Two glutamates three positions apart on one helix are the most distinctive feature of this site, because most of the charge around them is positive. They belong to the Chromosomal replication initiator DnaA C-terminal domain-containing protein of Tianweitania sediminis; DnaA proteins start bacterial chromosome replication by binding DNA at the origin. The structures described here were modelled, and every ranking comes from predicted interface scores, not measured affinities.

Target sequence: MSQPAPPPAPVEVDAPPATRLPDRPKVTPIRTPAMATRQMIAEVAELYGCTFSEVVSDKRQRNIVDARHAAIRAVRTANPHMSLPEIGRIFNRDHSTIFHSLKQPVRAPRRRS

Starting binder, a 90-residue helical minibinder: GRRRVLRRAKRLAKRRFGPFLNPEELRELERAKSARELYRLARRAFRRLRRELRRYPRRRRRSPRYRELERAKERIRWMAAIWKAVFPGR

In silico complex, binder last:
């Protein structure tokens, strides 16, 4: 005969705050800093005709490399307190690579080849 | 290429902060012919929202309206950062 543990209370973190469950379209607020940064990178990638996954990959196609530089700069600009090692972890690169990327001119998007 | 990039930038802007633009700003977004115009629009909208937020008394800064405008201002700042990074000359 086992003593039943009391059931855990329902997870109250699922209580619906008005801003969390949109009754409106896709312009809902970005909820966490990590999601905001990922969304920013994906949006830069979209301008360059590539994807978030390609930007954080090792791929070296011109549009992806250009997007990567632009995304790194955008993340740094929007998050001035985020350290270069933190940015590096997002892009799967060490901080010295991020430092050098920030010194390069960002090239505007071109037609995707 | 440049027209295609502009269309992508406008689509992003409409999706991310279109609901927070006033009618004049929406018309400017639709008529924008360059990334520079989009960037200028984002900066103006940011300054407008910042000005509106500064008029809130301290006790009303917990209201849903205040929070909504603050988030809209941050989404606009975020998009302007993207465009500054992507279109740096000009």
């Amino acid at each position: 005969m086992s003593q039943p543990a009391p059931p855990p209370a329902p997870v109250e973190v699922d209580a619906p705050p008005a801003t969390r469950l949109p009754d409106r379209p896709k312009v809902t607020p970005i909820r966490t800093p990590a999601m905001a940064t990922r969304q920013m990178i994906a949006e830069v990638a979209e301008l360059y005709g590539c994807t978030f996954s390609e930007v954080v990959s090792d791929k070296r196609q011109r549009n992806i490399v250009d997007a990567r530089h632009a995304a790194i700069r955008a993340v740094r600009t929007a998050n001035p307190h985020m350290s270069l090692p933190e940015i590096g972890r997002i892009f799967n690169r060490d901080h010295s690579t991020i430092f050098h990327s920030l010194k390069q001119p960002v090239r505007a998007p071109r037609r995707r080849s | 290429g440049r027209r295609r990039v502009l269309r992508r930038a406008k689509r992003l802007a409409k999706r991310r902060f279109g609901p927070f633009l006033n009618p004049e700003e929406l018309r400017e977004l639709e008529r924008a012919k360059s990334a520079r115009e989009l960037y200028r629009l984002a900066r103006r909208a940011f300054r407008r929202l910042r000005r509106e937020l500064r008029r809130y008394p301290r006790r009303r800064r917990r209201s849903p309206r205040y929070r909504e405008l603050e988030r809209a201002k941050e989404r606009i700042r975020w998009m302007a950062a993207i465009w500054k990074a992507v279109f740096p000359g000009r």

The glutamates are the target's E43 and E46. Near them lie a nonpolar patch (M40, V44, L47, Y48), the helix end at A74, T77 and A78, and loops carrying P29, R31, P109 and R110 to R112. The starting binder met this surface mainly with helices 1 and 4. Its R11, R15 and R16 faced the glutamates, while W78, I82 and V86 covered nonpolar ground. Each design below was built on the current lead, meaning the best-ranked binder at that point.

### R15->K + R71->A

This design changed two binder arginines. R15, on helix 1, formed a salt bridge with the target's E46; R71, on helix 4, lay against the target's P29. With R15->K + R71->A, the binder likely ranked alongside the current lead, which stayed in place. Neither new side chain kept a steady target contact, and the pose shifted. Lysine preserved the positive charge at 15, which may have limited the cost, though the pair cannot be separated.

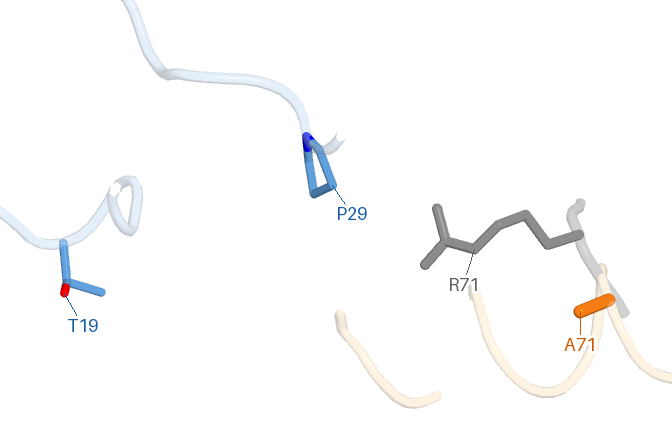
Close-up of R71->A, with the old side chain gray, the new one orange and the target's residues, T19 and P29, blue. Dashes in these pictures mark polar contacts in a single prediction; a bond that most other predictions lack is treated as absent in the text.

### R8->K

R8, on the binder's helix 1, hydrogen-bonded to the backbone of the target's L47 and rested on that residue, with the like-charged R112 nearby. Variant R8->K on the binder: predicted affinity matched to the current lead, which was kept. K8 hydrogen-bonded to the backbone of E46 instead and still touched L47. The likely reason is that lysine is also long, positive and able to hydrogen-bond.

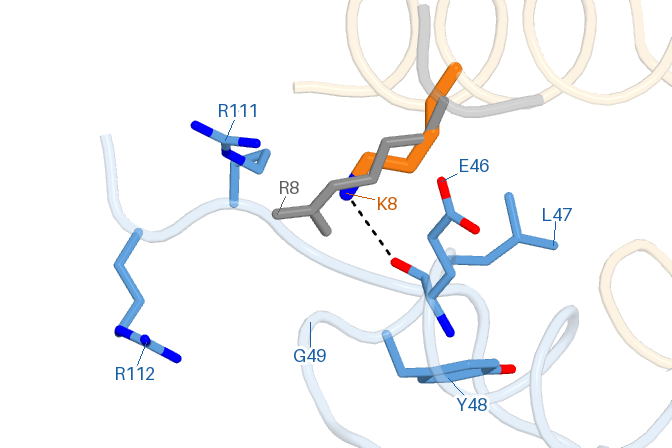
Close-up of R8->K with the target's E46, L47, Y48, G49, R111 and R112.

### E68->W

E68, on the binder's helix 4, had no steady target contact. The swap put a large aromatic side chain there. Probably, E68->W left the binder binding the target just as tightly, and the current lead did not change. In a shifted pose, W68 lay against the target's L21, R24 and P25, while the binder's R75 lost its contact with I30. The new aromatic contacts may have been offset by that loss and the shift.

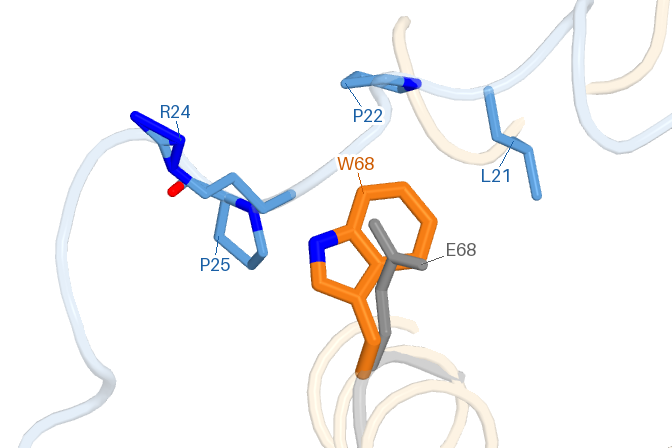
Close-up of E68->W, the old binder laid onto the new pose, with the target's L21, P22, R24 and P25.

### R15->M + F87->I

R15 held its salt bridge with the target's E46, and F87, in the loop after helix 4, sat against the target's P109. This design made both positions aliphatic. The predicted outcome of R15->M + F87->I for engagement of the target was a loss, and the swaps were dropped. The variant's pose was too uncertain to describe new contacts. Methionine cannot pair with a glutamate, which may have contributed, but the share due to F87->I is unknown.

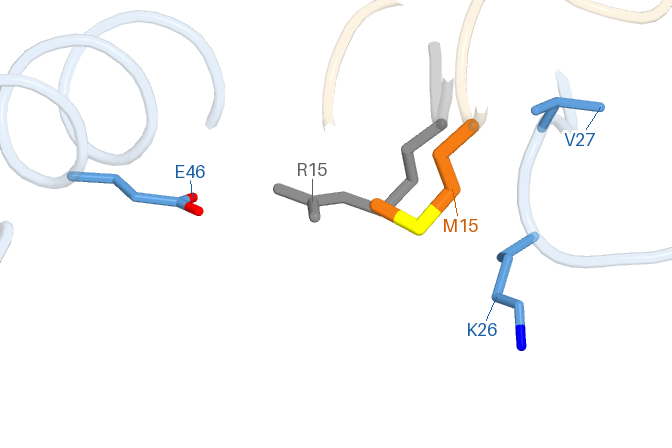
Close-up of R15->M, the variant laid onto the earlier design's pose, with the target's K26, V27 and E46.

### R16->K + R77->I

R16, on helix 1 of the binder, touched the target's Q39 and made a salt bridge with E43. R77, on helix 4, hydrogen-bonded to the backbone of the target's A78. Predicted binding with R16->K + R77->I worsened, so the current lead stood. No dependable pose was available to show what replaced the old contacts. Isoleucine's side chain cannot hydrogen-bond, a plausible cause, although this design alone could not separate the two swaps.

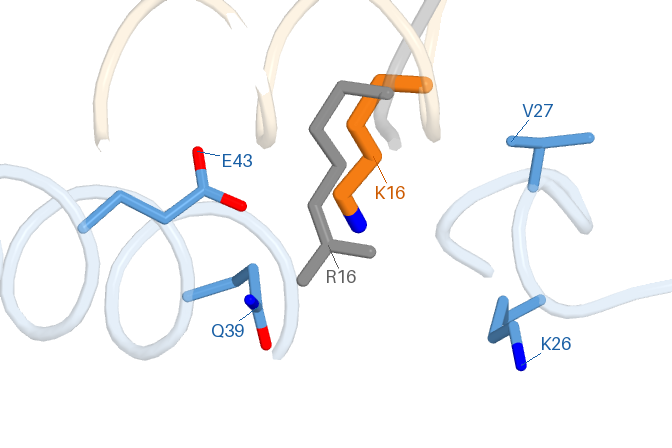
Close-up of R16->K, the variant laid onto the earlier design's pose, with the target's K26, V27, Q39 and E43.

### R77->M

Here R77 was changed alone. Its hydrogen bond to the backbone of the target's A78 was again the contact at stake, and methionine offered similar length without the charge. The complex formed by the target and the binder bearing R77->M was likely looser than with the current lead, which was retained. The new side chain could not be placed reliably. The loss suggests that length alone was not enough, and that arginine's polar, charged end mattered.

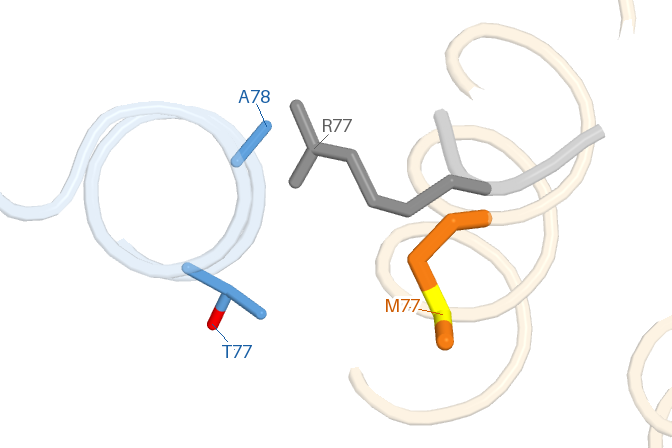
Close-up of R77->M, the variant laid onto the earlier design's pose, with the target's T77 and A78.

### P19->K

P19, near the end of the binder's helix 1, rested on the target's V27. The swap replaced a small nonpolar residue with a long, charged one. With P19->K, the binder likely ranked above the current lead and became the new lead. K19 itself made no steady target contact. Elsewhere, the binder's W78 gained a contact with the target's N79, and R75 lost one with I30. These modest changes do not explain the gain.

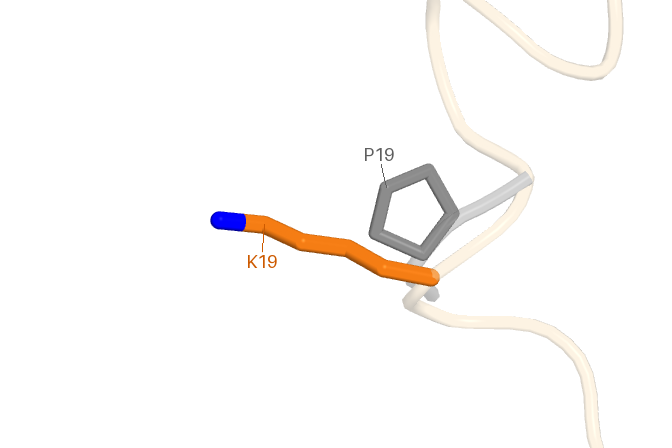
Close-up of P19->K, the old binder laid onto the new pose, with no target residue close enough to be drawn.

### V86->A

In the lead carrying K19, the binder's V86, at the end of helix 4, lay against the target's L47, Y48 and P109. Alanine kept the position nonpolar but made it smaller. Variant V86->A on the binder: predicted affinity decreased relative to the current lead, which was kept. The variant had no trustworthy pose. A shorter side chain probably covered less of this nonpolar surface.

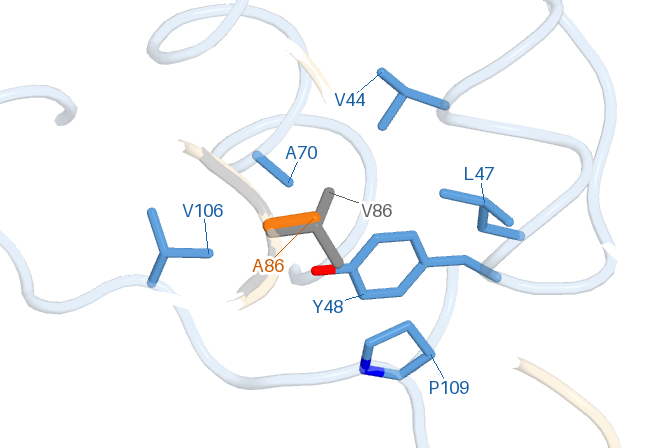
Close-up of V86->A, the variant laid onto the earlier design's pose, with the target's V44, L47, Y48, A70, V106 and P109.

### R16->S

R16 touched the target's Q39 and paired with E43; this swap removed both its length and its charge. Probably, R16->S left the binder binding the target just as tightly, and the current lead remained. S16 kept only a light contact with E43, and the pose shifted. In this setting, at least, the arginine's salt bridge appeared dispensable, perhaps because the binder has other positive side chains near the glutamates.

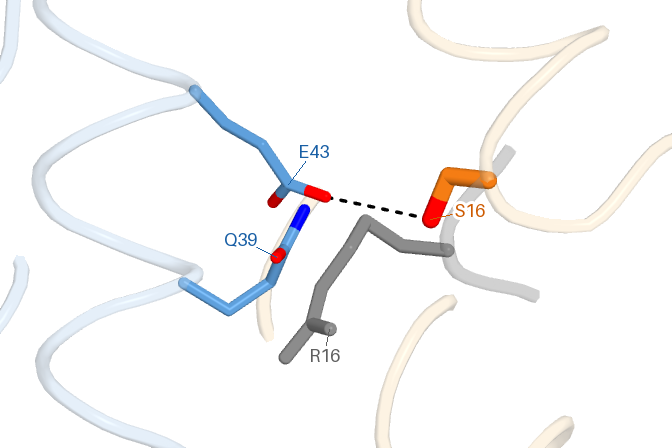
Close-up of R16->S with the target's Q39 and E43.

### R77->A + K84->Y

R77 again supplied the hydrogen bond to the backbone of the target's A78, while K84, further along helix 4, made only slight contact with the target's T77. The predicted outcome of R77->A + K84->Y for engagement of the target was a loss, and neither swap was carried forward. New contacts could not be assigned with confidence. Losing the arginine's hydrogen bond fits the result, but the tyrosine may also have contributed.

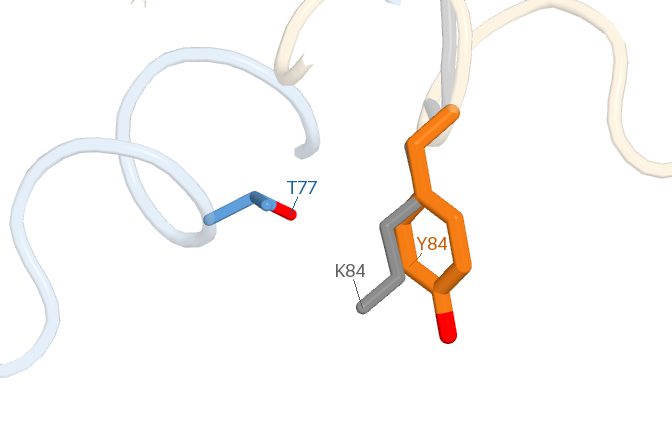
Close-up of K84->Y, the variant laid onto the earlier design's pose, with the target's T77.

### E68->W, on the K19 lead

The tryptophan swap was made again, now with K19 present. E68 still had no steady contact with the target. Predicted binding with E68->W improved by a large margin, and this design became the current lead. W68 had no steady contact of its own, but the pose shifted and the binder's R75 formed a salt bridge with the target's E43. That pairing of opposite charges may explain part of the gain, even though R16 and W78 gave up some contacts.

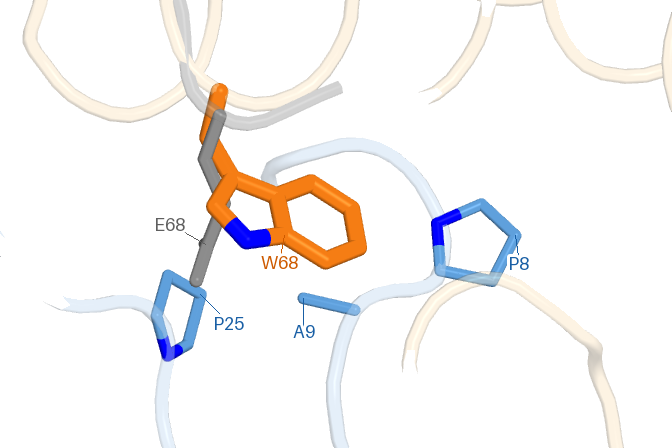
Close-up of E68->W, the old binder laid onto the new pose, with the target's P8, A9 and P25.

### L69->K

L69, on the binder's helix 4, lay against the target's P7. The swap placed a positive charge in that nonpolar contact. The complex formed by the target and the binder bearing L69->K was likely far looser than with the current lead, which was kept. K69 had no steady target contact, the pose shifted, and the salt bridge between the binder's R75 and the target's E43 disappeared. A charged side chain was probably a poor substitute for a greasy one here.

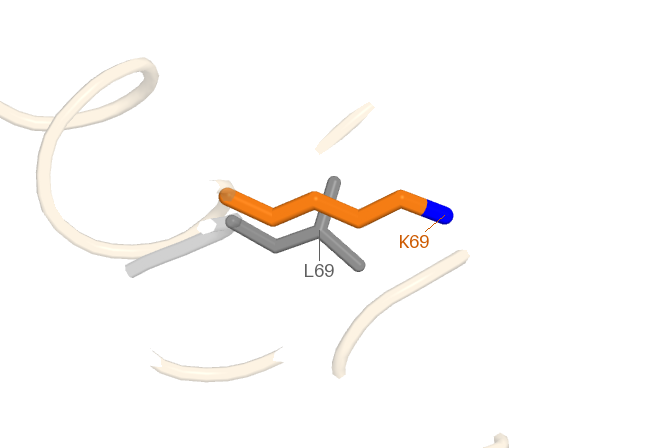
Close-up of L69->K, the old binder laid onto the new pose, with no target residue close enough to be drawn.

### R75->A

R75, on the binder's helix 4, held the salt bridge with the target's E43, and alanine removed it. With R75->A, the binder likely ranked far below the current lead, which did not change. A75 touched nothing steadily. In the shifted pose, the binder's R16 hydrogen-bonded to the target's Q39 but also came close to the like-charged R31. Loss of the positive charge opposite E43 is the likeliest reason.

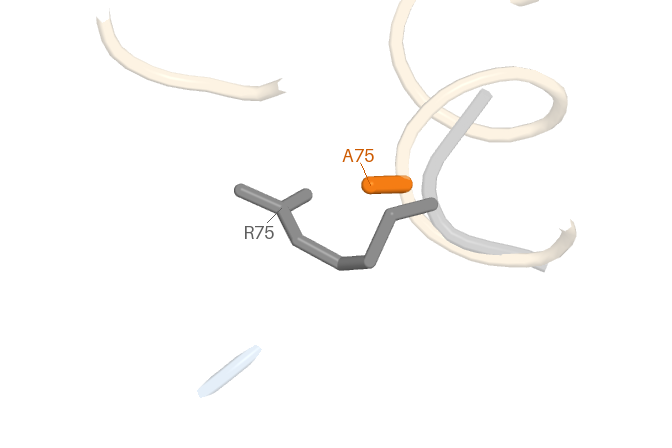
Close-up of R75->A, the old binder laid onto the new pose, with no target residue close enough to be drawn.

### R48->Q + R60->E

Neither R48, on the binder's helix 3, nor R60, in a loop, had a steady target contact. Variant R48->Q + R60->E on the binder: predicted affinity decreased sharply relative to the current lead, which stayed. Q48 gained a hydrogen bond to the target's R20, and the binder's R11 gained a salt bridge with E46. However, the shifted pose lost the hydrogen bonds from the binder's R8 and R77 to the target's backbone at L47 and A78. Those losses may explain the drop, but the two swaps were not separated.

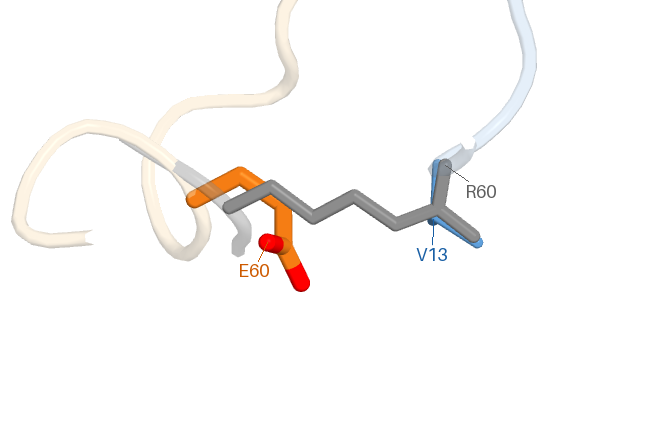
Close-up of R60->E, the old binder laid onto the new pose, with the target's V13.

### V5->S + W78->E

V5, on the binder's helix 1, rested on the target's P109; W78, on helix 4, lay against A36 and M40. Both nonpolar side chains became polar. Probably, V5->S + W78->E left the binder binding the target much more tightly, and the pair was carried forward as the current lead. S5 hydrogen-bonded to the backbone of P109. E78 formed a salt bridge with the target's R31 while still touching M40, and the binder's E74 also paired with R31. Opposite charges around R31 probably helped, though the share due to S5 is unknown.

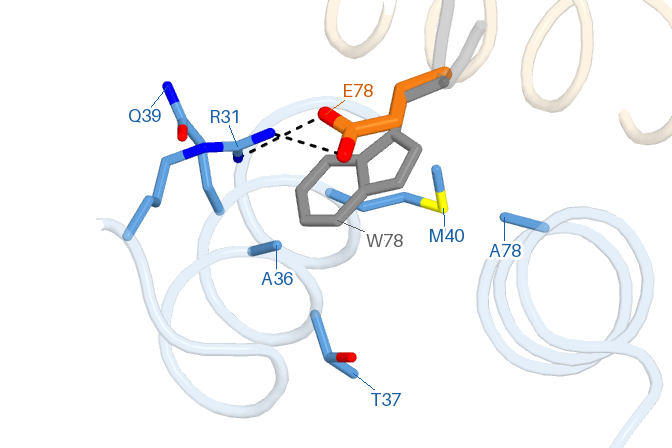
Close-up of W78->E with the target's R31, A36, T37, Q39, M40 and A78.

### R8->K, on the S5 and E78 lead

R8 still hydrogen-bonded to the backbone of the target's L47 and rested on that residue. The predicted outcome of R8->K for engagement of the target was no change, so the current lead was kept. K8 made only loose contact with L47, P109, R110 and R111, and the binder's F17 lost its contact with E43. Retaining a positive charge may have been enough at this position.

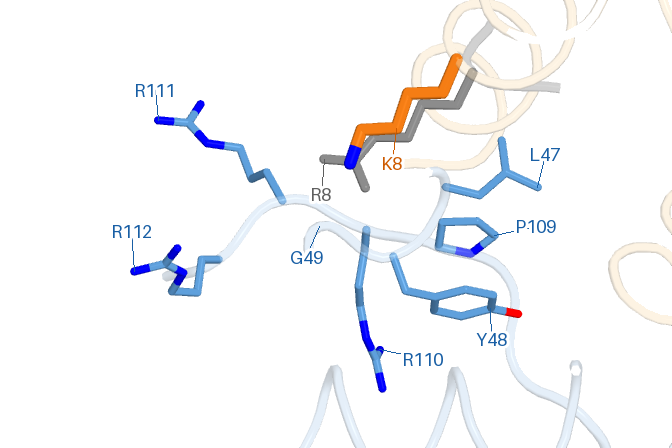
Close-up of R8->K with the target's L47, Y48, G49, P109, R110, R111 and R112.

### N22->T

N22, in the loop after the binder's helix 1, lay against the target's P7. Threonine is similar in size and also polar. Predicted binding with N22->T held, and the current lead was unchanged. In a shifted pose, T22 had a faint contact with the target's R20 in place of P7. The similarity of the two side chains may be why little changed.

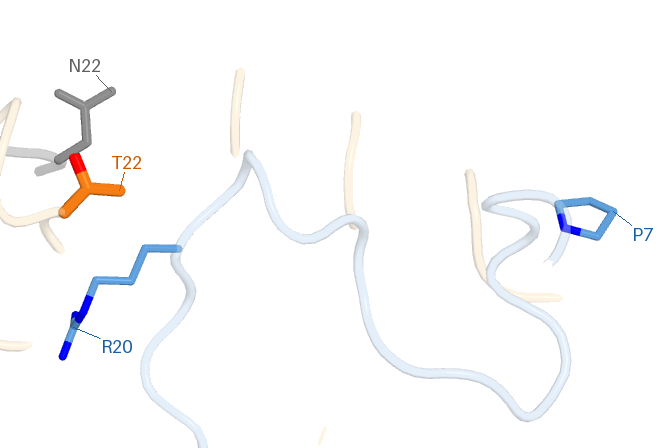
Close-up of N22->T with the target's P7 and R20.

### N22->T + R65->E

This design repeated the N22 swap and reversed the charge at R65, on helix 4, which had rested on the target's A9. The complex formed by the target and the binder bearing N22->T + R65->E was likely no different from the current lead, which was kept. T22 lightly touched A18 and T19, and E65 lay against L21. Neither side chain found an opposite charge, so the contacts offer no clear reason for a gain or a loss.

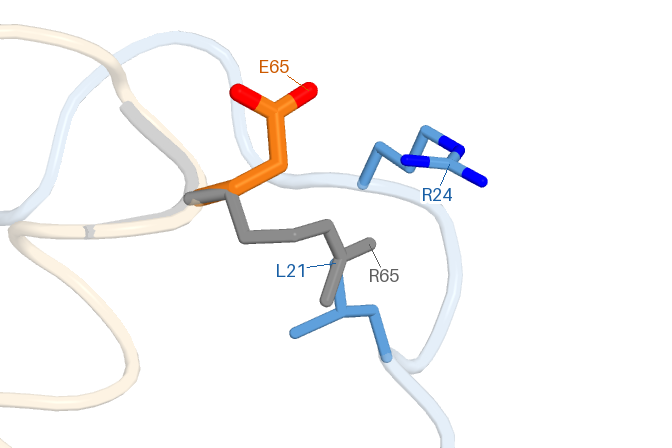
Close-up of R65->E, the old binder laid onto the new pose, with the target's L21 and R24.

### The final binder

The best-ranked binder overall was the V5->S + W78->E design, which also carried P19->K and E68->W. It was predicted to rank far above the start.

Final sequence: GRRRSLRRAKRLAKRRFGKFLNPEELRELERAKSARELYRLARRAFRRLRRELRRYPRRRRRSPRYRWLERAKERIREMAAIWKAVFPGR

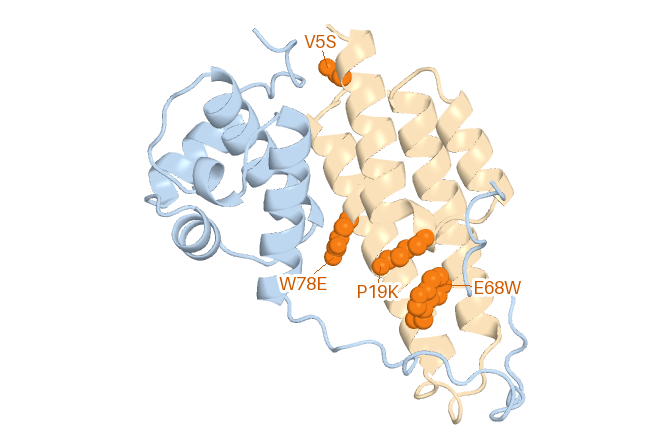
The whole final complex, target pale blue and binder pale orange, with the side chains that differ from the start as orange spheres.

### What this target wants from a binder

The predictions favor a binder that matches charge on both sides of the site. Facing the target's E43 and E46, they favor positive side chains, above all arginine at binder position 75 once W68 is present. Position 16 tolerated serine in an earlier lead, so not every arginine there is essential. Facing the target's R31, glutamates at 74 and 78 look favorable, although E78 was tested only together with S5.

Arginine is favored at 77, where it hydrogen-bonds to the backbone of A78: methionine alone was predicted to be worse, and the paired isoleucine and alanine designs agreed. Position 8 accepted arginine or lysine. Nonpolar side chains suit 69, near the target's P7, and 86, near P109, where valine was preferred to the smaller alanine.

Tryptophan at 68 helped only after K19 was in place, so its value depends on the surrounding design. K19 itself helped for reasons the contacts do not show. Positions 22 and 65 seem permissive. The predictions advise against a charge at 69, a nonpolar replacement for R77, or the loss of R75. They also disfavor the R48->Q + R60->E pair, without showing which swap did the harm.